Q: A tryptophan sits among acidic loops on the target, an SRPBCC domain-containing protein from Bacteroidota. The binder is a nanobody, and both chains are numbered sequentially.

Target: MQLTEFTKIEHFHVPAKKVYSSWLNSNKHSEMTGGEAEIEPKINSEFTAWDGYISGKIIELEEDHLIVMQWRTDEFDEEDEDSLVTIQLTPTEDGCELTLIHQNIPANQPDYNIGWTEHYFKPMKEYFQS

Starting nanobody: QVKLEESGGGLVQAGRSLRLSCAASEHDDSIRALGWFRQAPGKERESVAVIKVLKGTTSYADSVKGRFTISRDNAKKTLYLQMNSLKPEDTAVYYCAARYYPRGKFGSWGQGTQVTVSS

Folding the sequences together gives this model.
Amino acid sequence: MQLTEFTKIEHFHVPAKKVYSSWLNSNKHSEMTGGEAEIEPKINSEFTAWDGYISGKIIELEEDHLIVMQWRTDEFDEEDEDSLVTIQLTPTEDGCELTLIHQNIPANQPDYNIGWTEHYFKPMKEYFQS
Amino acid sequence: QVKLEESGGGLVQAGRSLRLSCAASEHDDSIRALGWFRQAPGKERESVAVIKVLKGTTSYADSVKGRFTISRDNAKKTLYLQMNSLKPEDTAVYYCAARYYPRGKFGSWGQGTQVTVSS
């Protein structure tokens, strides 16, 4: 089994605190993406997103700055370990910069690199621009 | 979303076999899971079998494991459910369903086909 990883960088025209709090709020996360999410800002809590397609556990939080999650989808095999998703938020003059690092992705998965853009960042940009 | 049409239902004696088919109206690359569901009179609809498109991984309800087999044809346009050793409790309307990436819930449903198993 060969593991993969990638990094993505995206800019938003809202403060880091708004991105952070919206990610960790069930209703706002659901509105942002258009898929149902259940998540709270609590270390070791389990979460779901995209109607349960995504599931995982929050393993580290730094308010307005860092979210680290064990992360898997329905495409993972039962024996696959969870992947790791790190979201870093850095304030900028015009909003914030989000760095996403996705590590430990098992073999034979959808292209999550494209998936993050299409199903998270694009809808998030629309959500925060209104 | 694609249109799904089930066929192959009918009246069959217990212990016999039946094969259901589900045809999709068009190809959709975002379909990542296909499944068979059933609803017996007076009961909630339940999952019977699911196949994941990318890896071909299958899963089954405990009540049908070892008796039913979900599969797809070479063209990946038709979904099948082979139902062996049928029992009266398998009597239900059977539905074909598709789940679209990145959703975790099935979003397209056929109108159903009746399977009646008599003793």

How do they meet?

A: All structures and binding effects here come from calculation rather than experiment. The binder's CDR3 loop lies against that tryptophan, Trp50, and nearby Asp51, Tyr53 and His119. Its CDR2 reaches the target loop bearing Asp74, Glu75 and Asp77. Each candidate makes replacements in the template, the best design so far.

Q: What comes of glycine 104 to leucine, lysine 105 to threonine and glycine 107 to serine?

A: Predicted affinity decreases sharply. In the template's CDR3, Gly104 forms a backbone-to-backbone hydrogen bond with the target's Trp50, Lys105 rests against Asp51, and Gly107 has no steady partner. The candidate has no reliable placement, and the three effects cannot be separated.

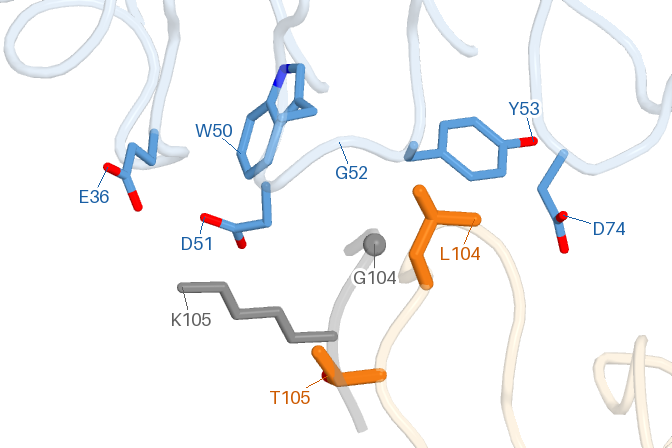
Glycine 104 to leucine and lysine 105 to threonine near Trp50 and Asp51, with old side chains gray, new ones orange and target residues blue. In every panel, a dashed line is a polar contact in that particular model; the text counts only contacts that most of the models share.

Q: And leucine 54 to valine with tyrosine 101 to glycine?

A: This is a far poorer predicted binder. Leu54 in CDR2 only grazes the target's Glu75, whereas Tyr101 in CDR3 lies against Tyr53 and His119. Losing that ring is the likelier cause, though the candidate's position is too uncertain to tell.

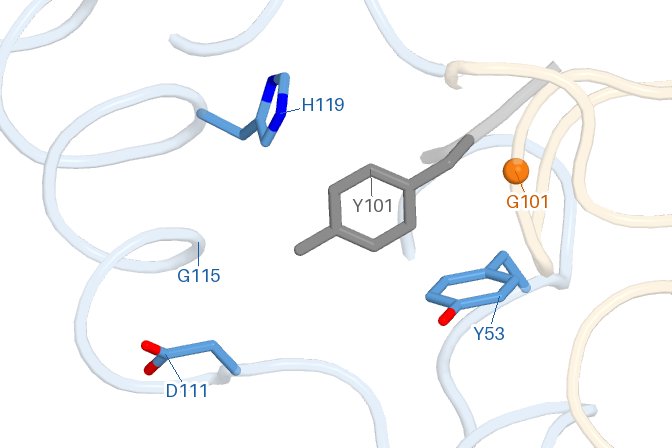
Tyrosine 101 to glycine, overlaid on the template's pose, near the target's Tyr53 and His119.

Q: What about leucine 54 to alanine, proline 102 to serine and glycine 104 to glutamate?

A: It comes out far behind in the prediction, with no dependable fit. The template's Pro102, in CDR3, nestles against the target's Trp50 and His119. Serine offers less nonpolar surface, and glutamate brings negative charge near the target's Asp51; either could contribute.

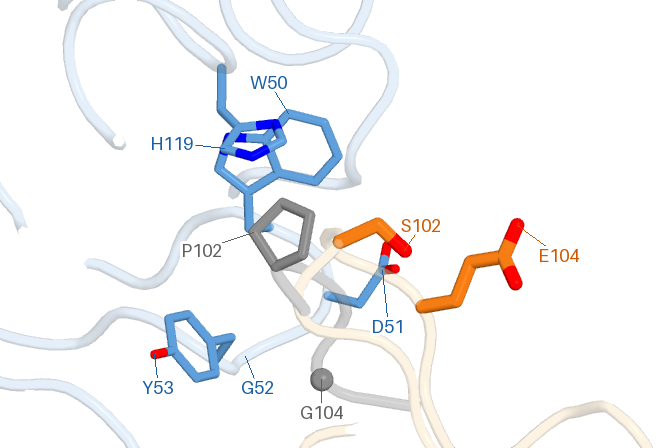
Proline 102 to serine and glycine 104 to glutamate, overlaid on the template's pose, near the target's Trp50, Asp51 and His119.

Q: Suppose we take arginine 32 to lysine, lysine 52 to arginine and proline 102 to asparagine?

A: A much weaker binder is expected. Arg32 in CDR1 just brushes the target's Glu75 and Pro110, and Lys52 in CDR2 hydrogen-bonds to the Asp74 backbone. Both replacements keep their charge, casting suspicion on the lost proline, but no clear arrangement emerges to confirm it.

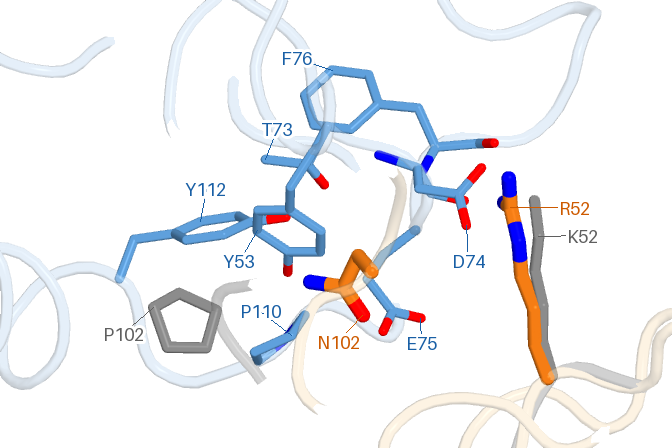
Proline 102 to asparagine and lysine 52 to arginine, overlaid on the template's pose, near the target's Tyr53 and Asp74.

Q: How does tyrosine 101 to histidine with proline 102 to alanine fare?

A: The pair is predicted to impair binding severely, leaving the complex ill defined. Both original residues touch the target's His119, and shrinking them may leave that aromatic patch poorly covered.

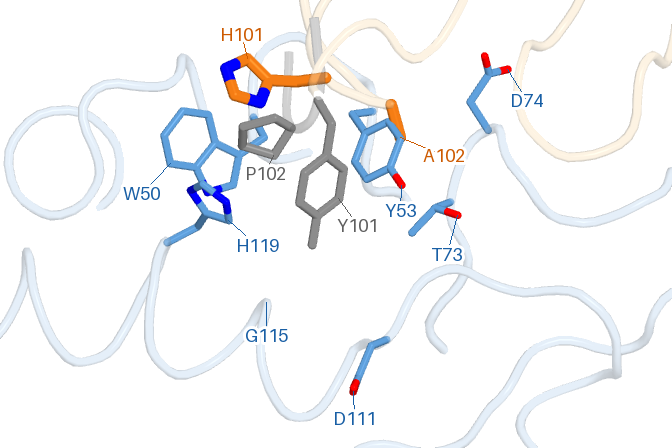
Tyrosine 101 to histidine and proline 102 to alanine, overlaid on the template's pose, near the target's Trp50, Tyr53 and His119.

Q: What does threonine 57 to lysine do?

A: Predicted affinity is essentially unchanged, so the template stays. Thr57 in CDR2 has no lasting contact, and lysine only skims the target's Glu78. Opposite charges at the rim, probably surrounded by water, often add little.

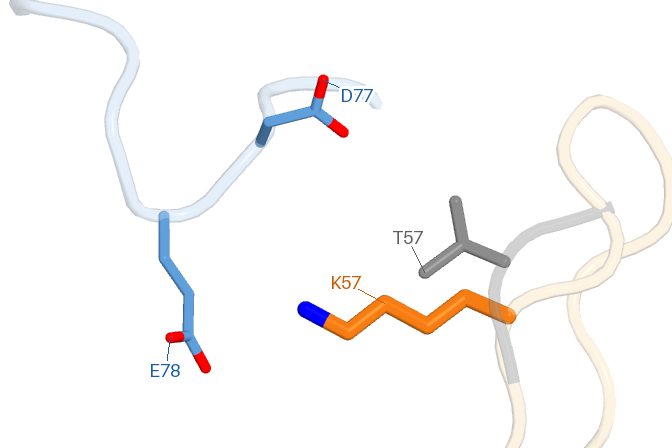
Threonine 57 to lysine near the target's Asp77 and Glu78.

Q: And lysine 55 to tyrosine, arginine 99 to valine and glycine 104 to tyrosine?

A: Predicted affinity falls steeply. Lys55 in CDR2 forms a salt bridge with the target's Asp77 and a hydrogen bond to the Glu75 backbone, while Arg99 in CDR3 pairs with Asp74. The candidate, which finds no settled position, removes both charges and adds bulk at 104, so the cause is unresolved.

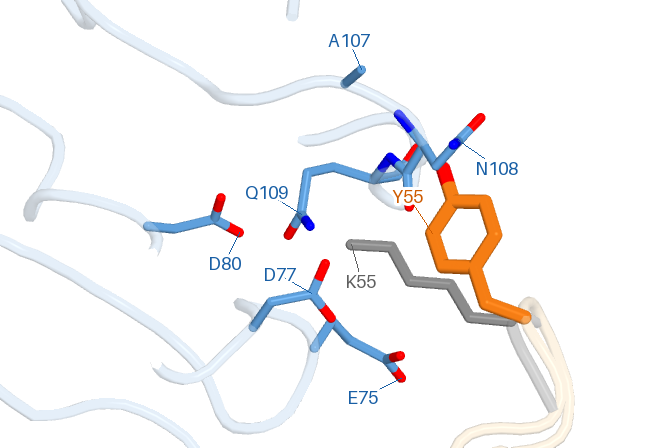
Lysine 55 to tyrosine, overlaid on the template's pose, near the target's Glu75 and Asp77.

Q: What about proline 102 to alanine alone?

A: That too is a far poorer predicted binder, with no trustworthy placement. Proline both touches the target's Trp50 and His119 and restricts the binder's backbone. Alanine probably does neither job adequately.

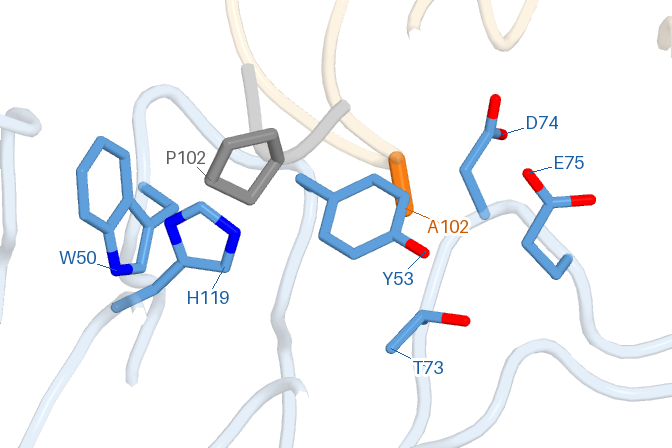
Proline 102 to alanine, overlaid on the template's pose, near the target's Trp50 and His119.

Q: And glycine 104 to arginine?

A: It is predicted to impair binding greatly, and its fit is uncertain. Although positive charge might suit the target's Asp51, the backbone bond to Trp50 may need a closeness or a turn that only glycine allows.

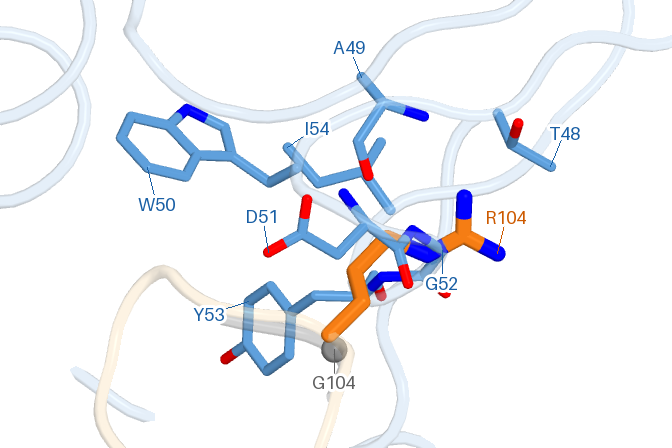
Glycine 104 to arginine, overlaid on the template's pose, near the target's Trp50 and Asp51.

Q: What follows from proline 102 to glycine?

A: The candidate lands far behind in the prediction, without a well-defined complex. Glycine leaves no side chain to meet the target's Trp50 and His119, and probably loosens CDR3.

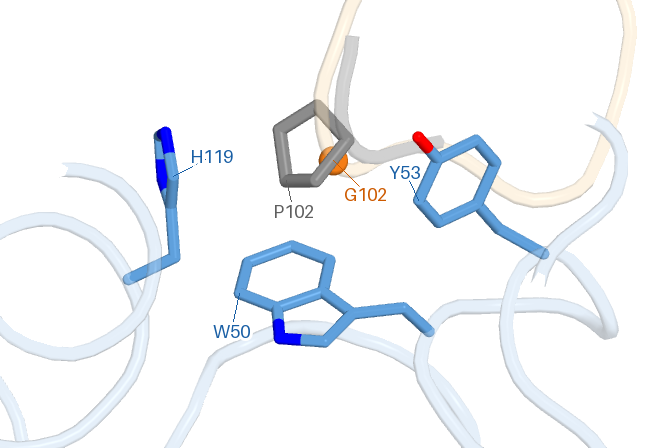
Proline 102 to glycine, overlaid on the template's pose, near the target's Trp50, Tyr53 and His119.

Q: How about glycine 104 to valine?

A: This is expected to be a much weaker binder, and it cannot be placed reliably. Valine is uncharged and far smaller than arginine, which suggests that even modest bulk disturbs the approach to the target's Trp50.

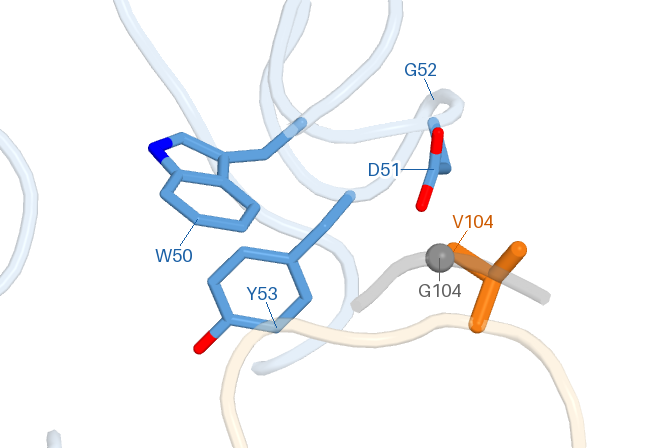
Glycine 104 to valine near the target's Trp50, Asp51 and Gly52.

Q: And arginine 99 to histidine?

A: Predicted affinity decreases greatly, and no convincing arrangement remains. Histidine is shorter and mostly neutral, so it probably cannot sustain arginine's salt bridge with the target's Asp74.

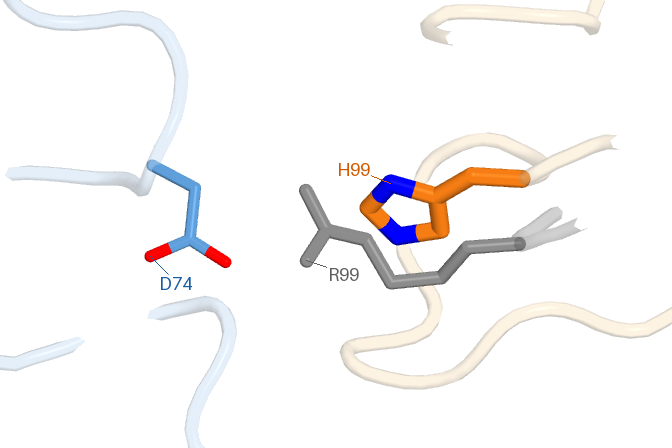
Arginine 99 to histidine near the target's Asp74.

Q: What of arginine 32 to serine, proline 102 to leucine and arginine 103 to proline?

A: The result is a far poorer predicted binder with an unresolved position. In CDR3, Arg103 lies along the target's Trp50, pairs with Asp51 and hydrogen-bonds to the Gly34 backbone. Proline lacks that reach and charge, but the simultaneous loss of Pro102 could be enough by itself.

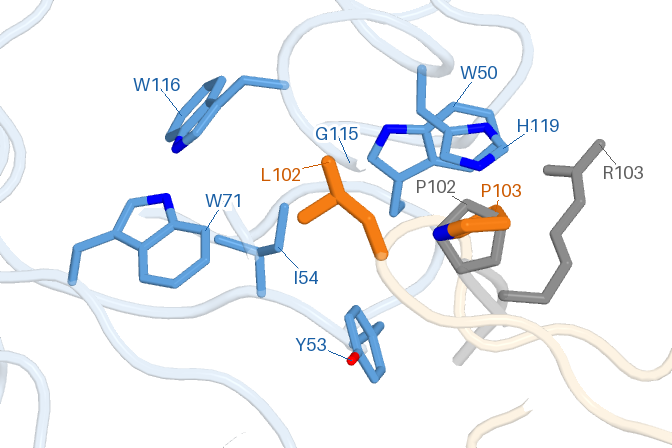
Proline 102 to leucine and arginine 103 to proline near the target's Trp50, Tyr53 and His119.

Q: What happens with leucine 54 to arginine and threonine 57 to lysine?

A: They are predicted to improve binding, and both enter the template. Where Leu54 hardly reaches the target's Glu75, arginine forms a salt bridge with it, hydrogen-bonds to the Asn108 backbone and leans on Pro110. Lys57 again only skims Glu78 and makes little difference alone, so Arg54 probably supplies the gain.

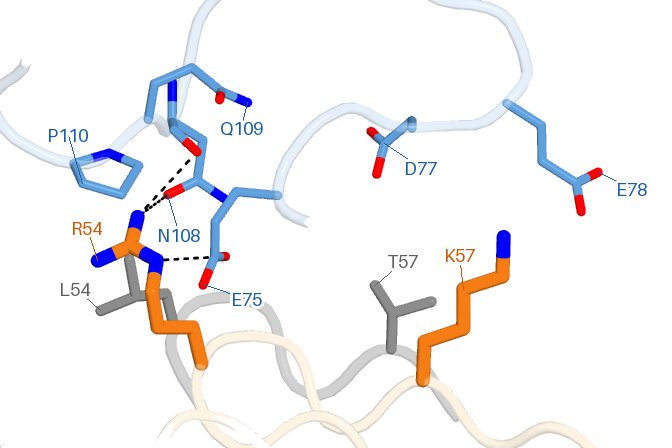
Leucine 54 to arginine and threonine 57 to lysine near the target's Glu75, Glu78, Asn108 and Pro110.

Q: And arginine 32 to asparagine?

A: Predicted affinity increases, making this the new template. Arg32 only brushes the target's Glu75, and asparagine lightly touches both Glu75 and Tyr53. Meanwhile the binder's Arg54 gains contact with Gln109 but loses its Glu75 salt bridge. These shifts do not clearly explain the improvement.

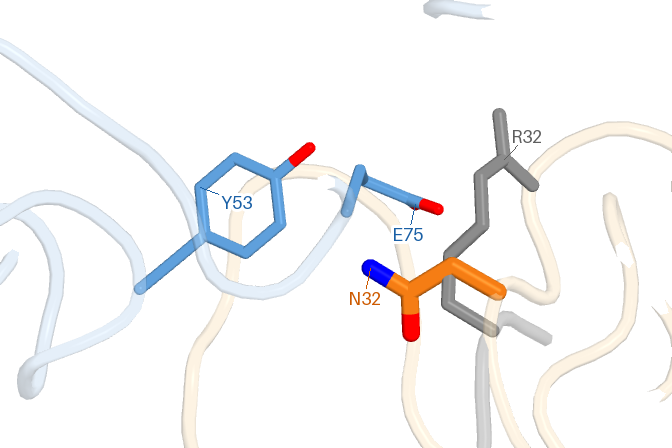
Arginine 32 to asparagine near the target's Tyr53 and Glu75.

Q: What does glycine 104 to leucine do on this template?

A: It comes out far behind in the prediction. Leucine settles against the target's Gly52, Tyr53 and Asp74, and the binder's Lys52 gains a salt bridge with Asp74, but the backbone bond to Trp50 disappears. The added contacts apparently cannot replace glycine's close fit.

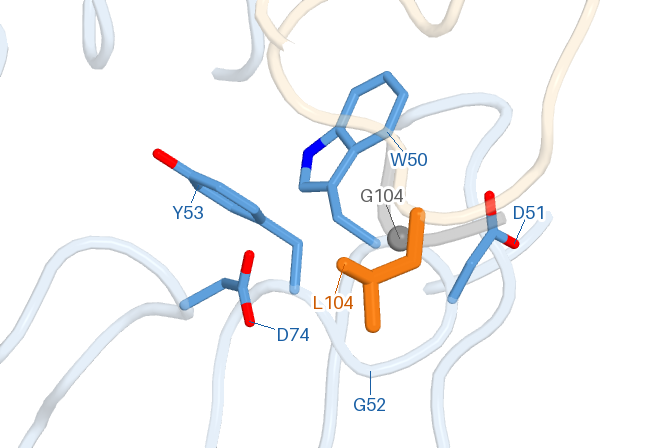
Glycine 104 to leucine near the target's Trp50, Gly52, Tyr53 and Asp74.

Q: And asparagine 32 to leucine, arginine 54 to leucine and lysine 105 to arginine?

A: This is expected to be a stronger binder, and all three are kept. Leu32 turns a faint touch into nonpolar contact with the target's Tyr53. Leu54 retains arginine's contacts with Gln109 and Pro110, though not Asn108. Arg105 still rests against Asp51 and now forms salt bridges with both it and Glu36, which suits arginine's broad charged tip. The binder's Tyr101 also reaches Gly115. No single replacement can be given the credit.

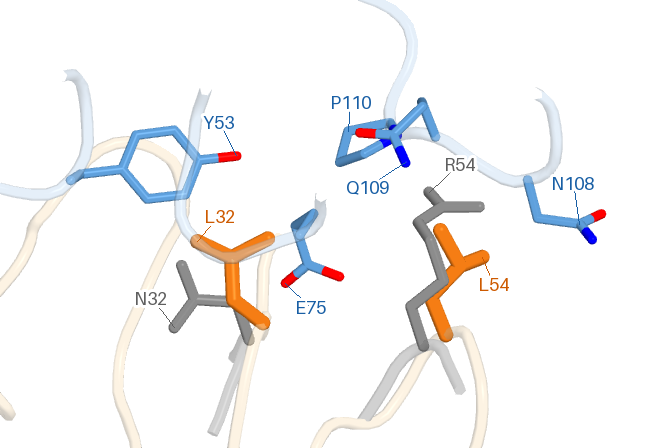
Arginine 54 to leucine and asparagine 32 to leucine near the target's Tyr53, Gln109 and Pro110.

Q: Which design is best overall?

A: That last candidate, a far better predicted binder than the start, with a confidently modelled interface. It carries Leu32, Lys57 and Arg105, while position 54 is back to its original leucine.

Final nanobody: QVKLEESGGGLVQAGRSLRLSCAASEHDDSILALGWFRQAPGKERESVAVIKVLKGKTSYADSVKGRFTISRDNAKKTLYLQMNSLKPEDTAVYYCAARYYPRGRFGSWGQGTQVTVSS

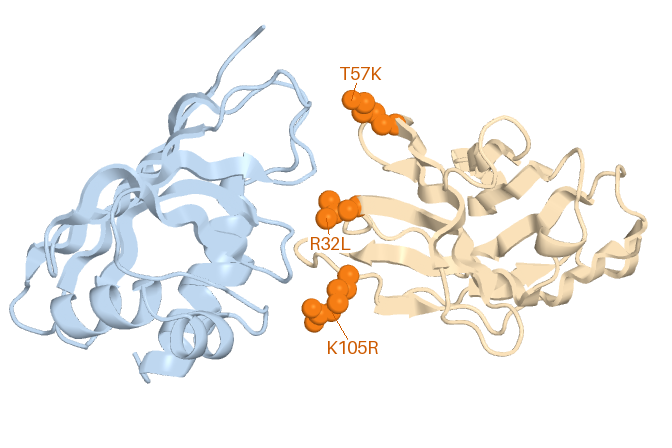
The whole final complex, with the target pale blue, the binder pale orange and side chains that differ from the start as orange spheres.

Q: What does this target want from a binder?

A: The predictions favor a precisely shaped CDR3 against the target's Trp50, Tyr53 and His119: aromatic Tyr101, rigid Pro102, and Gly104 with its backbone bond to Trp50. Around it they favor long, positive side chains, with the binder's Arg99 meeting Asp74, Arg103 meeting Asp51, Arg105 meeting Glu36 and Asp51, and Lys55 meeting Asp77, while Lys52 bonds to the Asp74 backbone. Of these, only positions 99, 102 and 104 are tested singly.

The edges look more tolerant. Leucine fits at binder position 32 beside the target's Tyr53, leucine or arginine fits at 54 beside Pro110, and charge at 57 matters little. The predictions argue against any side chain at 104, replacing Pro102, or giving up Arg99's salt bridge.